# Side-chain replacements in a minibinder against cytidine deaminase

The target is cytidine deaminase.

Target sequence: MDYKNLVSKAFEGRKNAYAPYSNFKVGAAVLAEDGKVYTGCNIENASYGATNCAERTAIFKAISEGNRAIKAIAIVGVENDYTYPCGVCRQVIAEFASKDAEIILGKGESEYIVKTLDELLPGAFTKEDLNK

Starting binder sequence: GEKEKLKKAAEKLQKILKKIPSGKSEEGVKYEQKFYKLAEVIYDFYKDGKLEASEELGEDIIKLKELADFQQSYNLMHVLLKEVIKEVLEILNQ

Predicted starting complex, target first:
Amino acid sequence: MDYKNLVSKAFEGRKNAYAPYSNFKVGAAVLAEDGKVYTGCNIENASYGATNCAERTAIFKAISEGNRAIKAIAIVGVENDYTYPCGVCRQVIAEFASKDAEIILGKGESEYIVKTLDELLPGAFTKEDLNK
Amino acid sequence: GEKEKLKKAAEKLQKILKKIPSGKSEEGVKYEQKFYKLAEVIYDFYKDGKLEASEELGEDIIKLKELADFQQSYNLMHVLLKEVIKEVLEILNQ
Repeated sequence: MDYKNLVSKAFEGRKNAYAPYSNFKVGAAVLAEDGKVYTGCNIENASYGATNCAERTAIFKAISEGNRAIKAIAIVGVENDYTYPCGVCRQVIAEFASKDAEIILGKGESEYIVKTLDELLPGAFTKEDLNK
Repeated sequence: GEKEKLKKAAEKLQKILKKIPSGKSEEGVKYEQKFYKLAEVIYDFYKDGKLEASEELGEDIIKLKELADFQQSYNLMHVLLKEVIKEVLEILNQ
């Protein structure tokens, strides 16, 4: 996996962020099962609940193209800190992530950390939780 | 009682919100469920008439509740929660 390339694609997506209410721009890049990269950015709304995060924008683009699984997602925000997925986005990632999917959190274009879904799930609701 | 519990929770979370760089930071995510719970409690106080909120504060409390219900947009949550907590504490300290 070329982690730096995926992070770079996430920063490309970030450029189009619409964040007038928080002034916090987020970008995401999804490597889908079709081998293509789908980018996304956060798209805020005056009705705050209608806001769509960068992660979901990228994932939903990949899914709307016929994919049913993602292999990796990179998430970027501010240059001096790592940007983690929100609770709903962790659930959306969990729905579509392959077992070995990688979540790449970028800090500027040159620094990143790689997380597994299990490392990000402590606050996530899973299909197994529904069966208990 | 319940106003004192709200005041203590709001003060604790206000200190955390001031120290973290964003709602999507590692620390922000660590406290996400507490932020959601505080938003819910503030809304319940507002809904029950226990908070003498301006029209503008009331609108912000409703927006905050909406974000908490959908567990999304941590950066909007962070910005709005910081503002709402400040105003709620001002009211509760009167």

All structures here are computed models, and every effect on binding is a prediction that has not been tested by experiment.

## S25Q/Q33I/S73Q

The variant S25Q/Q33I/S73Q is predicted to weaken binding greatly, so the starting design remains the incumbent. Binder Ser25 and Ser73 lie in loops, the former grazing target Asp81, Tyr82 and Tyr84, the latter target Thr51 and Cys86. Binder Gln33, in helix 2, has no consistent partner on the target. The variant yields no reliable model of the complex. Glutamine may be too long for the spaces the serines occupy, but the loss cannot be assigned to any one replacement.

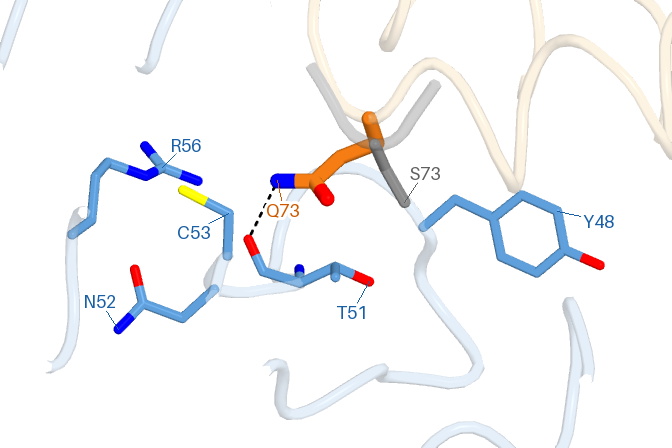
S73Q is shown with the old side chain in gray, the new one in orange, and target Tyr48, Thr51, Asn52, Cys53 and Arg56 in blue. Only one of the repeated predictions is pictured each time, with dashes for its possible hydrogen bonds; the text goes by what most predictions agree on, which may be fewer bonds.

## L67F/F70D/L76K

With L67F/F70D/L76K, predicted binding is much weaker, and the incumbent stays. In the incumbent, Leu76 of helix 4 nestles among target Tyr21, Ser22, Glu44, Tyr48 and Thr51. From binder helix 3, Leu67 also rests on target Tyr48, while Phe70 only brushes target Val88. The variant cannot be placed on the target with confidence. Burying a lysine charge in the partly aromatic site of Leu76 is a plausible cost, although the other two replacements may contribute.

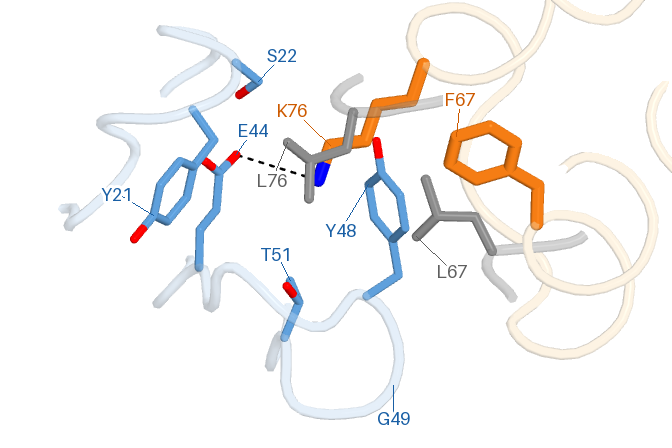
L76K and L67F are shown with target Tyr21, Ser22, Glu44, Tyr48, Gly49 and Thr51.

## K24L/E66N/L76Y

K24L/E66N/L76Y is predicted to weaken binding sharply and is discarded. Binder Lys24 extends from a loop, lies against target Val26 and Thr83, and forms a salt bridge with target Glu55, while its backbone hydrogen-bonds to that of target Tyr84. Binder Glu66, in helix 3, makes only glancing contact with target Ser47. No dependable bound arrangement emerges for the variant, so the cause must be inferred. Leucine cannot form the salt bridge, and tyrosine may be too large for the site that holds binder Leu76.

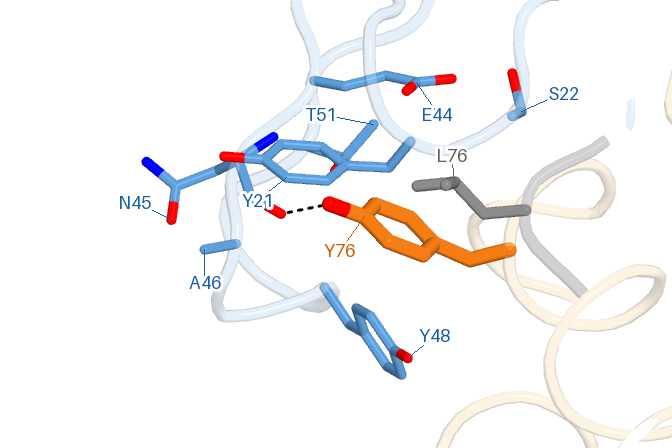
L76Y is shown among target Tyr21, Ser22, Glu44, Tyr48 and Thr51.

## K24R/K34E/F70K

K24R/K34E/F70K is predicted to strengthen binding, and this variant becomes the incumbent. Binder Arg24 retains the contacts of the lysine, including the salt bridge with target Glu55, and adds a further hydrogen bond to the backbone of target Tyr84. Binder Lys70 exchanges the marginal contact of phenylalanine with target Val88 for packing against target Gly49 and a hydrogen bond to its backbone. Position 34, in binder helix 2, has no persistent target contact before or after.

Both new basic side chains can donate hydrogen bonds to exposed backbone carbonyls, which may explain the gain. Because the three replacements arrive together, their individual contributions are unresolved.

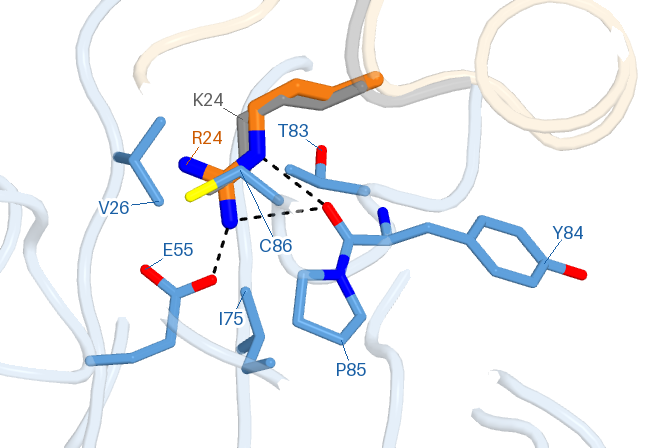
K24R is shown with target Val26, Glu55, Thr83 and Tyr84 among the surrounding residues.

## S25L/Q71K

Introducing S25L/Q71K causes a large drop in predicted binding, and neither replacement is kept. Both positions are in binder loops: Ser25 lightly touches target Asp81, Tyr82 and Tyr84, and the backbone of Gln71 hydrogen-bonds to that of target Val88. The variant has no trustworthy placement on the target. Lysine could in principle make the same backbone bond, so that contact alone does not explain the result. Added bulk at position 25 or a new charge at 71 may be responsible.

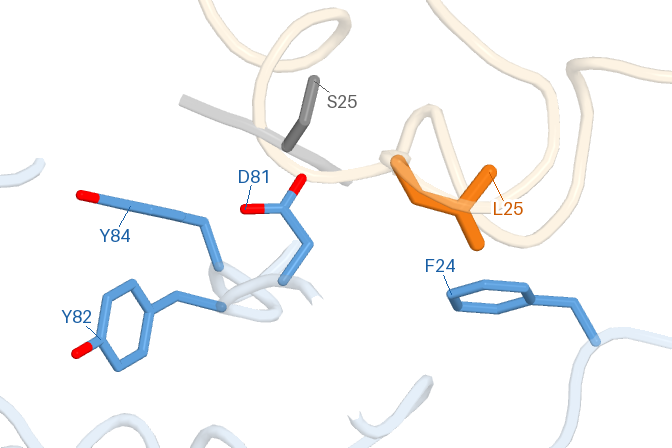
S25L is shown near target Phe24, Asp81, Tyr82 and Tyr84, with the variant laid onto the earlier design's pose.

## R24E

The single replacement R24E is predicted to weaken binding severely, and the incumbent keeps Arg24. No reliable complex is obtained with glutamate. The likely reason is charge reversal: the binder loses its salt bridge with target Glu55 and would instead bring a second carboxylate toward it. This variant shows that a change at binder position 24 alone can undo the modeled interface.

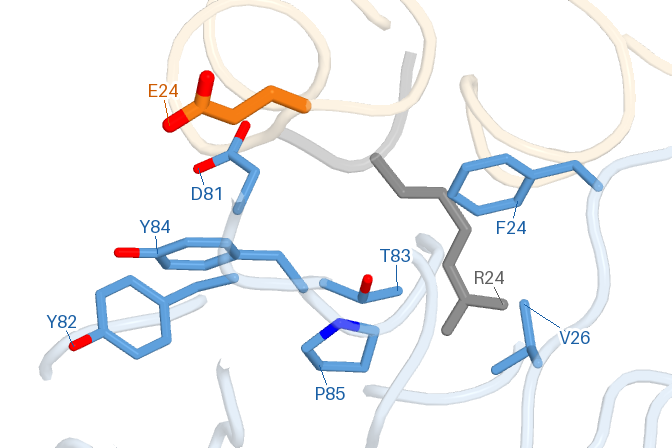
R24E is superimposed on the earlier design's pose, beside target Phe24, Val26, Thr83 and Tyr84.

## R24M/L76Y/V79Q

For R24M/L76Y/V79Q, the prediction is far weaker binding, leaving the incumbent in place. Methionine preserves a long side chain at binder position 24 but has no charge to offer target Glu55. In binder helix 4, tyrosine again enlarges the closely surrounded Leu76, while glutamine replaces Val79, which has no regular target contact. The variant settles into no convincing bound position. It echoes K24L/E66N/L76Y, but neither variant separates the lost charge from the added bulk.

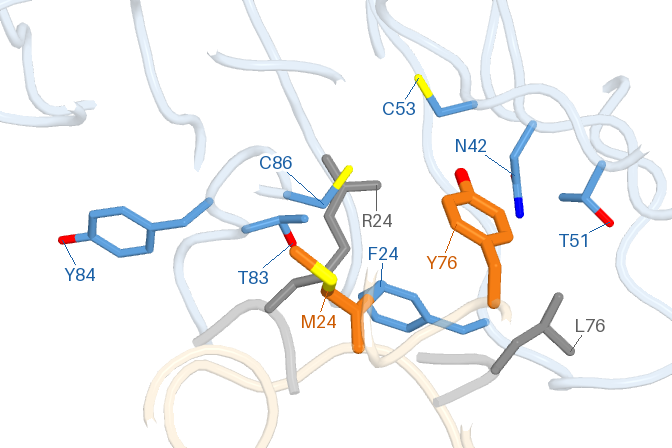
R24M and L76Y are shown with target Phe24, Asn42, Thr51, Cys53, Thr83, Tyr84 and Cys86.

## Y74D

Y74D is predicted to strengthen binding greatly and is carried forward in the new incumbent. Binder Tyr74, a loop residue, lies against target Cys86, whereas Asp74 only skims target Thr51, Cys53 and Cys86. The gains appear in neighboring binder residues. Gln71 now packs against target Gly87, Gln72 hydrogen-bonds to the backbone of target Tyr48 instead of Thr51, and Ser73 bonds to the backbone of target Gly87. Binder Lys70 gives up its packing against target Gly49.

One interpretation is that removing the bulky ring lets the whole loop fit more closely along the target backbone. A replacement can thus help while making little contact itself.

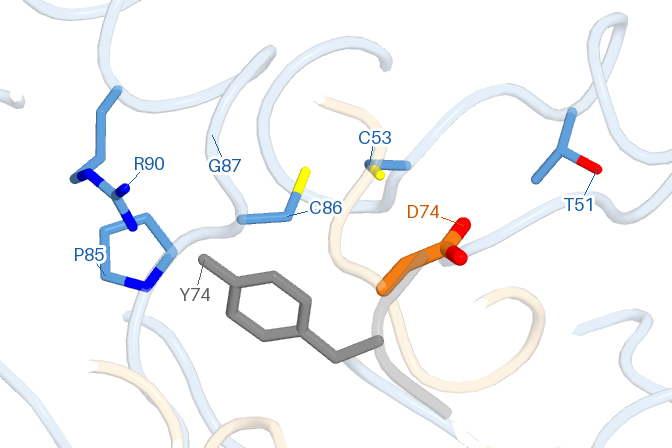
Y74D is shown with target Thr51, Cys53, Pro85, Cys86, Gly87 and Arg90.

## K63R

K63R leaves predicted binding essentially unchanged, and the incumbent retains Lys63. At this position in binder helix 3, lysine and arginine both lean on target Tyr48. Each has a long, positively charged side chain suited to lying against an aromatic ring, which may be why the exchange matters so little.

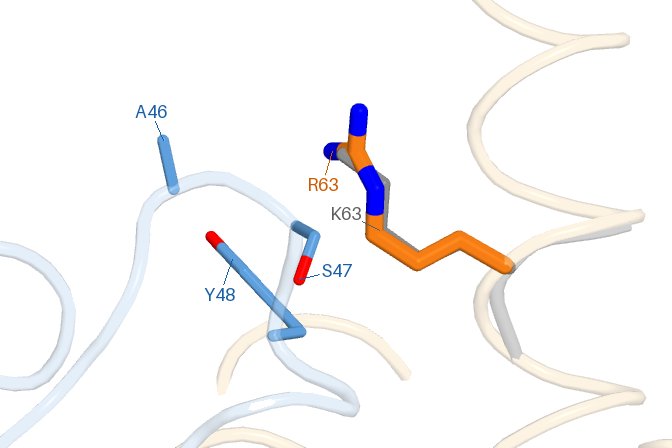
K63R is shown beside target Ala46, Ser47 and Tyr48.

## L67E/D74A

The pair L67E/D74A is expected to weaken binding substantially and is not adopted. Binder Glu67 still lies on target Tyr48, and Ala74 keeps only a faint contact with target Cys86. Nearby, binder Lys70 loses its hydrogen bond to target Gly49, and binder Gln71 loses both its packing against target Gly87 and its backbone bond to Val88. New contacts from binder Glu32 to target Cys86 and Gly87, and from binder Glu66 to target Ser47, apparently do not compensate.

A carboxylate may cover the tyrosine ring less well than leucine, or alanine may support the loop less well than aspartate. The variant does not distinguish these explanations.

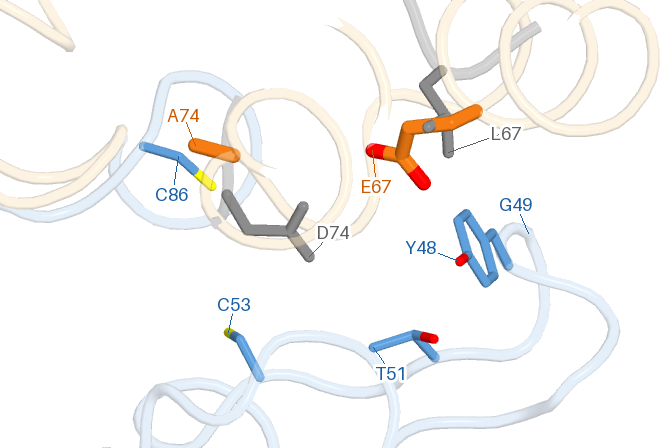
L67E and D74A are shown with target Tyr48, Gly49, Thr51, Cys53 and Cys86.

## Y36T

Y36T has no appreciable effect on predicted binding, so the incumbent stands. Tyr36, in binder helix 2, just reaches target Gly87, and the shorter threonine makes no lasting contact. Binder Glu32 gains a hydrogen bond to the backbone of that glycine. The ring at position 36 appears to contribute little to the interface.

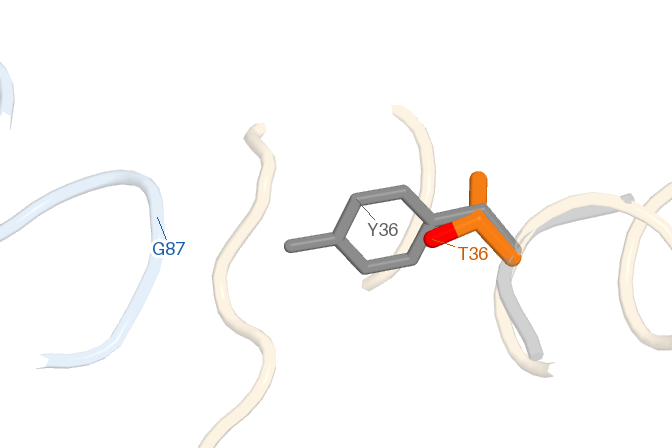
Y36T is shown near target Gly87.

## E26F/Q71L/S73I

With E26F/Q71L/S73I, binding is predicted to weaken greatly, and the variant is set aside. Phe26, in binder helix 2, rests on target Tyr84 as the glutamate does. Binder Leu71 preserves the backbone hydrogen bonds to target Gly87 and Val88, and binder Arg24 gains contact with target Phe24. The evident loss is at binder position 73, where isoleucine gives up the hydrogen bond to the backbone of target Gly87 and merely grazes Cys86.

This loop may need small or polar side chains, but the modest contact changes do not fully explain so large an effect.

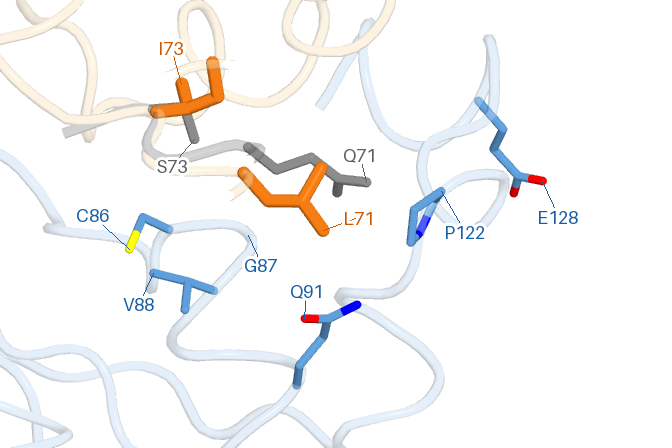
Q71L and S73I are shown with target Cys86, Gly87, Val88 and Gln91 among the nearby residues.

## K5R/L80P

K5R/L80P brings a steep fall in predicted binding and is rejected. Position 5, in binder helix 1, has no stable target contact with either side chain. Leu80, in binder helix 4, lies against target Tyr48, and proline loses this contact. The binder also shifts on the target: its Lys70 and Gln72 lose hydrogen bonds to the backbone of target Gly49 and Tyr48, and its Asn75 leaves target Phe24. New contacts form from binder Arg24, Glu66 and His78 to target Phe24, Tyr48 and Asn45, respectively.

Proline lacks the amide hydrogen used in helical bonding, so distortion of helix 4 is a reasonable explanation, though L80P is not tested alone.

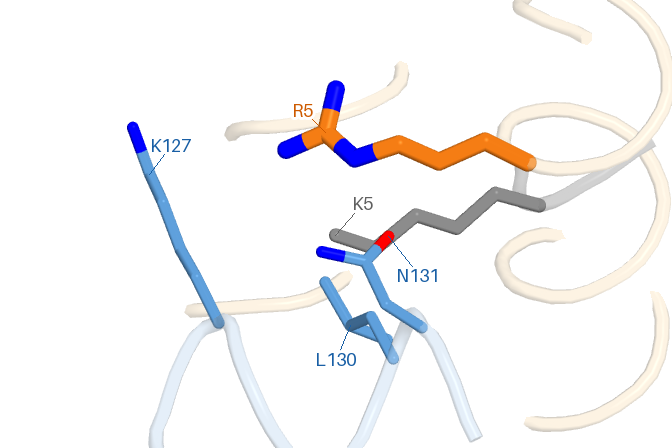
K5R is shown with target Lys127, Leu130 and Asn131, with the old binder laid onto the new pose.

## K5R/L67P

K5R/L67P is predicted to weaken binding, and the incumbent is retained. Binder Arg5 again finds no steady partner, while Pro67 still touches target Tyr48. Binder Ser73 loses its hydrogen bond to target Gly87, and binder Leu76 its contact with target Thr51. In exchange, binder Glu66 and Gln72 pack against target Gly49 and Val88, respectively. These scattered changes would fit a proline disturbing helix 3, although a contribution from K5R cannot be excluded.

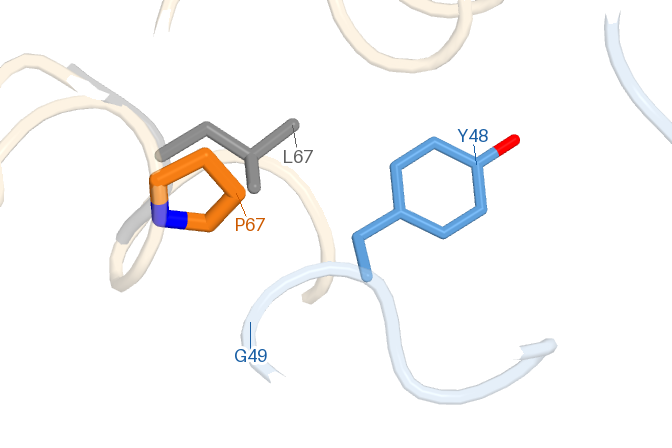
L67P is shown beside target Tyr48 and Gly49.

## R24K

After R24K, which restores the starting residue, predicted binding is about the same, and Arg24 stays in the incumbent. Binder Lys24 keeps the salt bridge with target Glu55, the contact with Thr83 and the hydrogen bonds to the Tyr84 backbone. It also lies against target Phe24 and Val26, and binder Lys63 gains contact with target Ser47.

A long, positively charged side chain seems to be what matters here. The result also cautions against crediting arginine alone for the earlier gain from K24R/K34E/F70K.

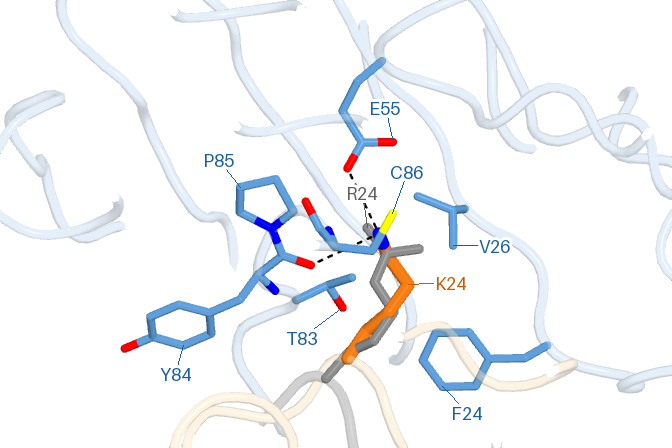
R24K is shown with target Phe24, Val26, Glu55, Thr83 and Tyr84.

## K63R/V79I

K63R/V79I is predicted to strengthen binding and becomes the incumbent. In binder helix 4, Val79 only brushes target Ser22 and Phe24, whereas isoleucine, one carbon larger, packs against Ser22. Binder Arg63 makes light contacts with target Ala46, Ser47 and Tyr48 in place of the firmer contact of lysine with Tyr48. Binder Arg24 also gains packing against target Phe24.

Since K63R alone is neutral in the same background, the gain probably depends on V79I, either by itself or together with the arginine. The added carbon may fill a small gap at the interface.

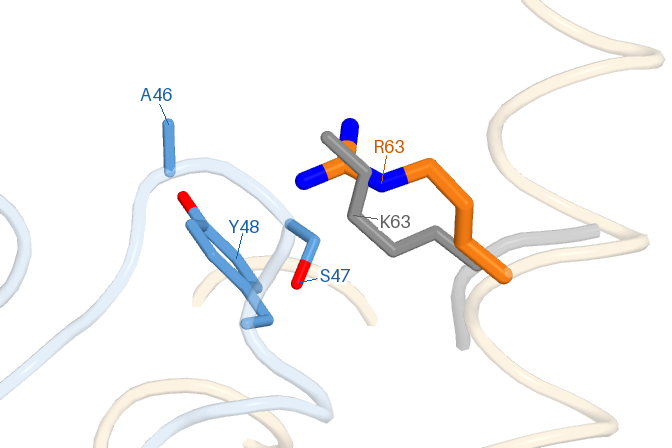
K63R is shown with target Ala46, Ser47 and Tyr48.

## The final design and what the target favors

The best design overall carries K24R/K34E/K63R/F70K/Y74D/V79I and is predicted to bind much more strongly than the starting design, with a confidently modeled interface.

Final binder sequence: GEKEKLKKAAEKLQKILKKIPSGRSEEGVKYEQEFYKLAEVIYDFYKDGKLEASEELGEDIIRLKELADKQQSDNLMHILLKEVIKEVLEILNQ

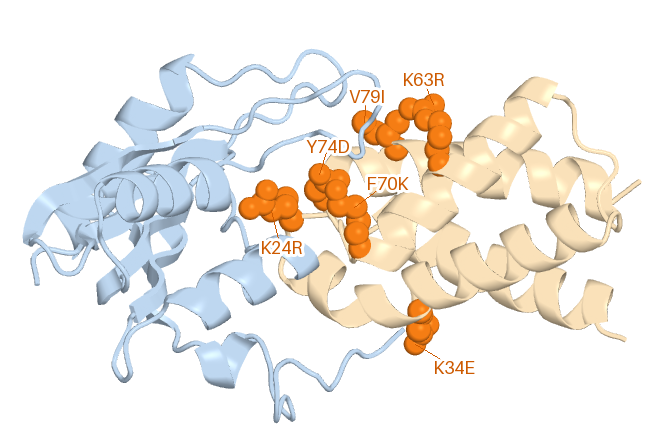
The final complex is shown with the target in pale blue, the binder in pale orange, and the side chains that differ from the start as orange spheres.

The predictions favor arginine or lysine at binder position 24, where the side chain pairs with target Glu55 and the backbone bonds to target Tyr84. Binder Glu26 and Val29 rest on that same tyrosine, and binder Glu32 forms a salt bridge with target Arg90, although none of these three is tested in isolation.

Around target Tyr48 and Ser22, the favored designs present aliphatic side chains from intact helices: leucines at binder positions 67, 76 and 80, and isoleucine at 79. Between these helical contacts, they use a polar stretch in which binder Lys70, Gln71, Gln72 and Ser73 hydrogen-bond to the target backbone at Tyr48, Gly49, Gly87 and Val88. Aspartate is strongly preferred to tyrosine at binder position 74. Binder Lys70 lies near the like charge of target Arg56, so it may not be the ideal choice.

The clearest thing to avoid is a negative charge at binder position 24. With less certainty, because they occur only in combinations, the predictions also disfavor neutral residues at 24, larger residues at 25 and 73, lysine or leucine at 71, lysine or tyrosine at 76, the pairing of Glu67 with Ala74, and proline in the interface helices.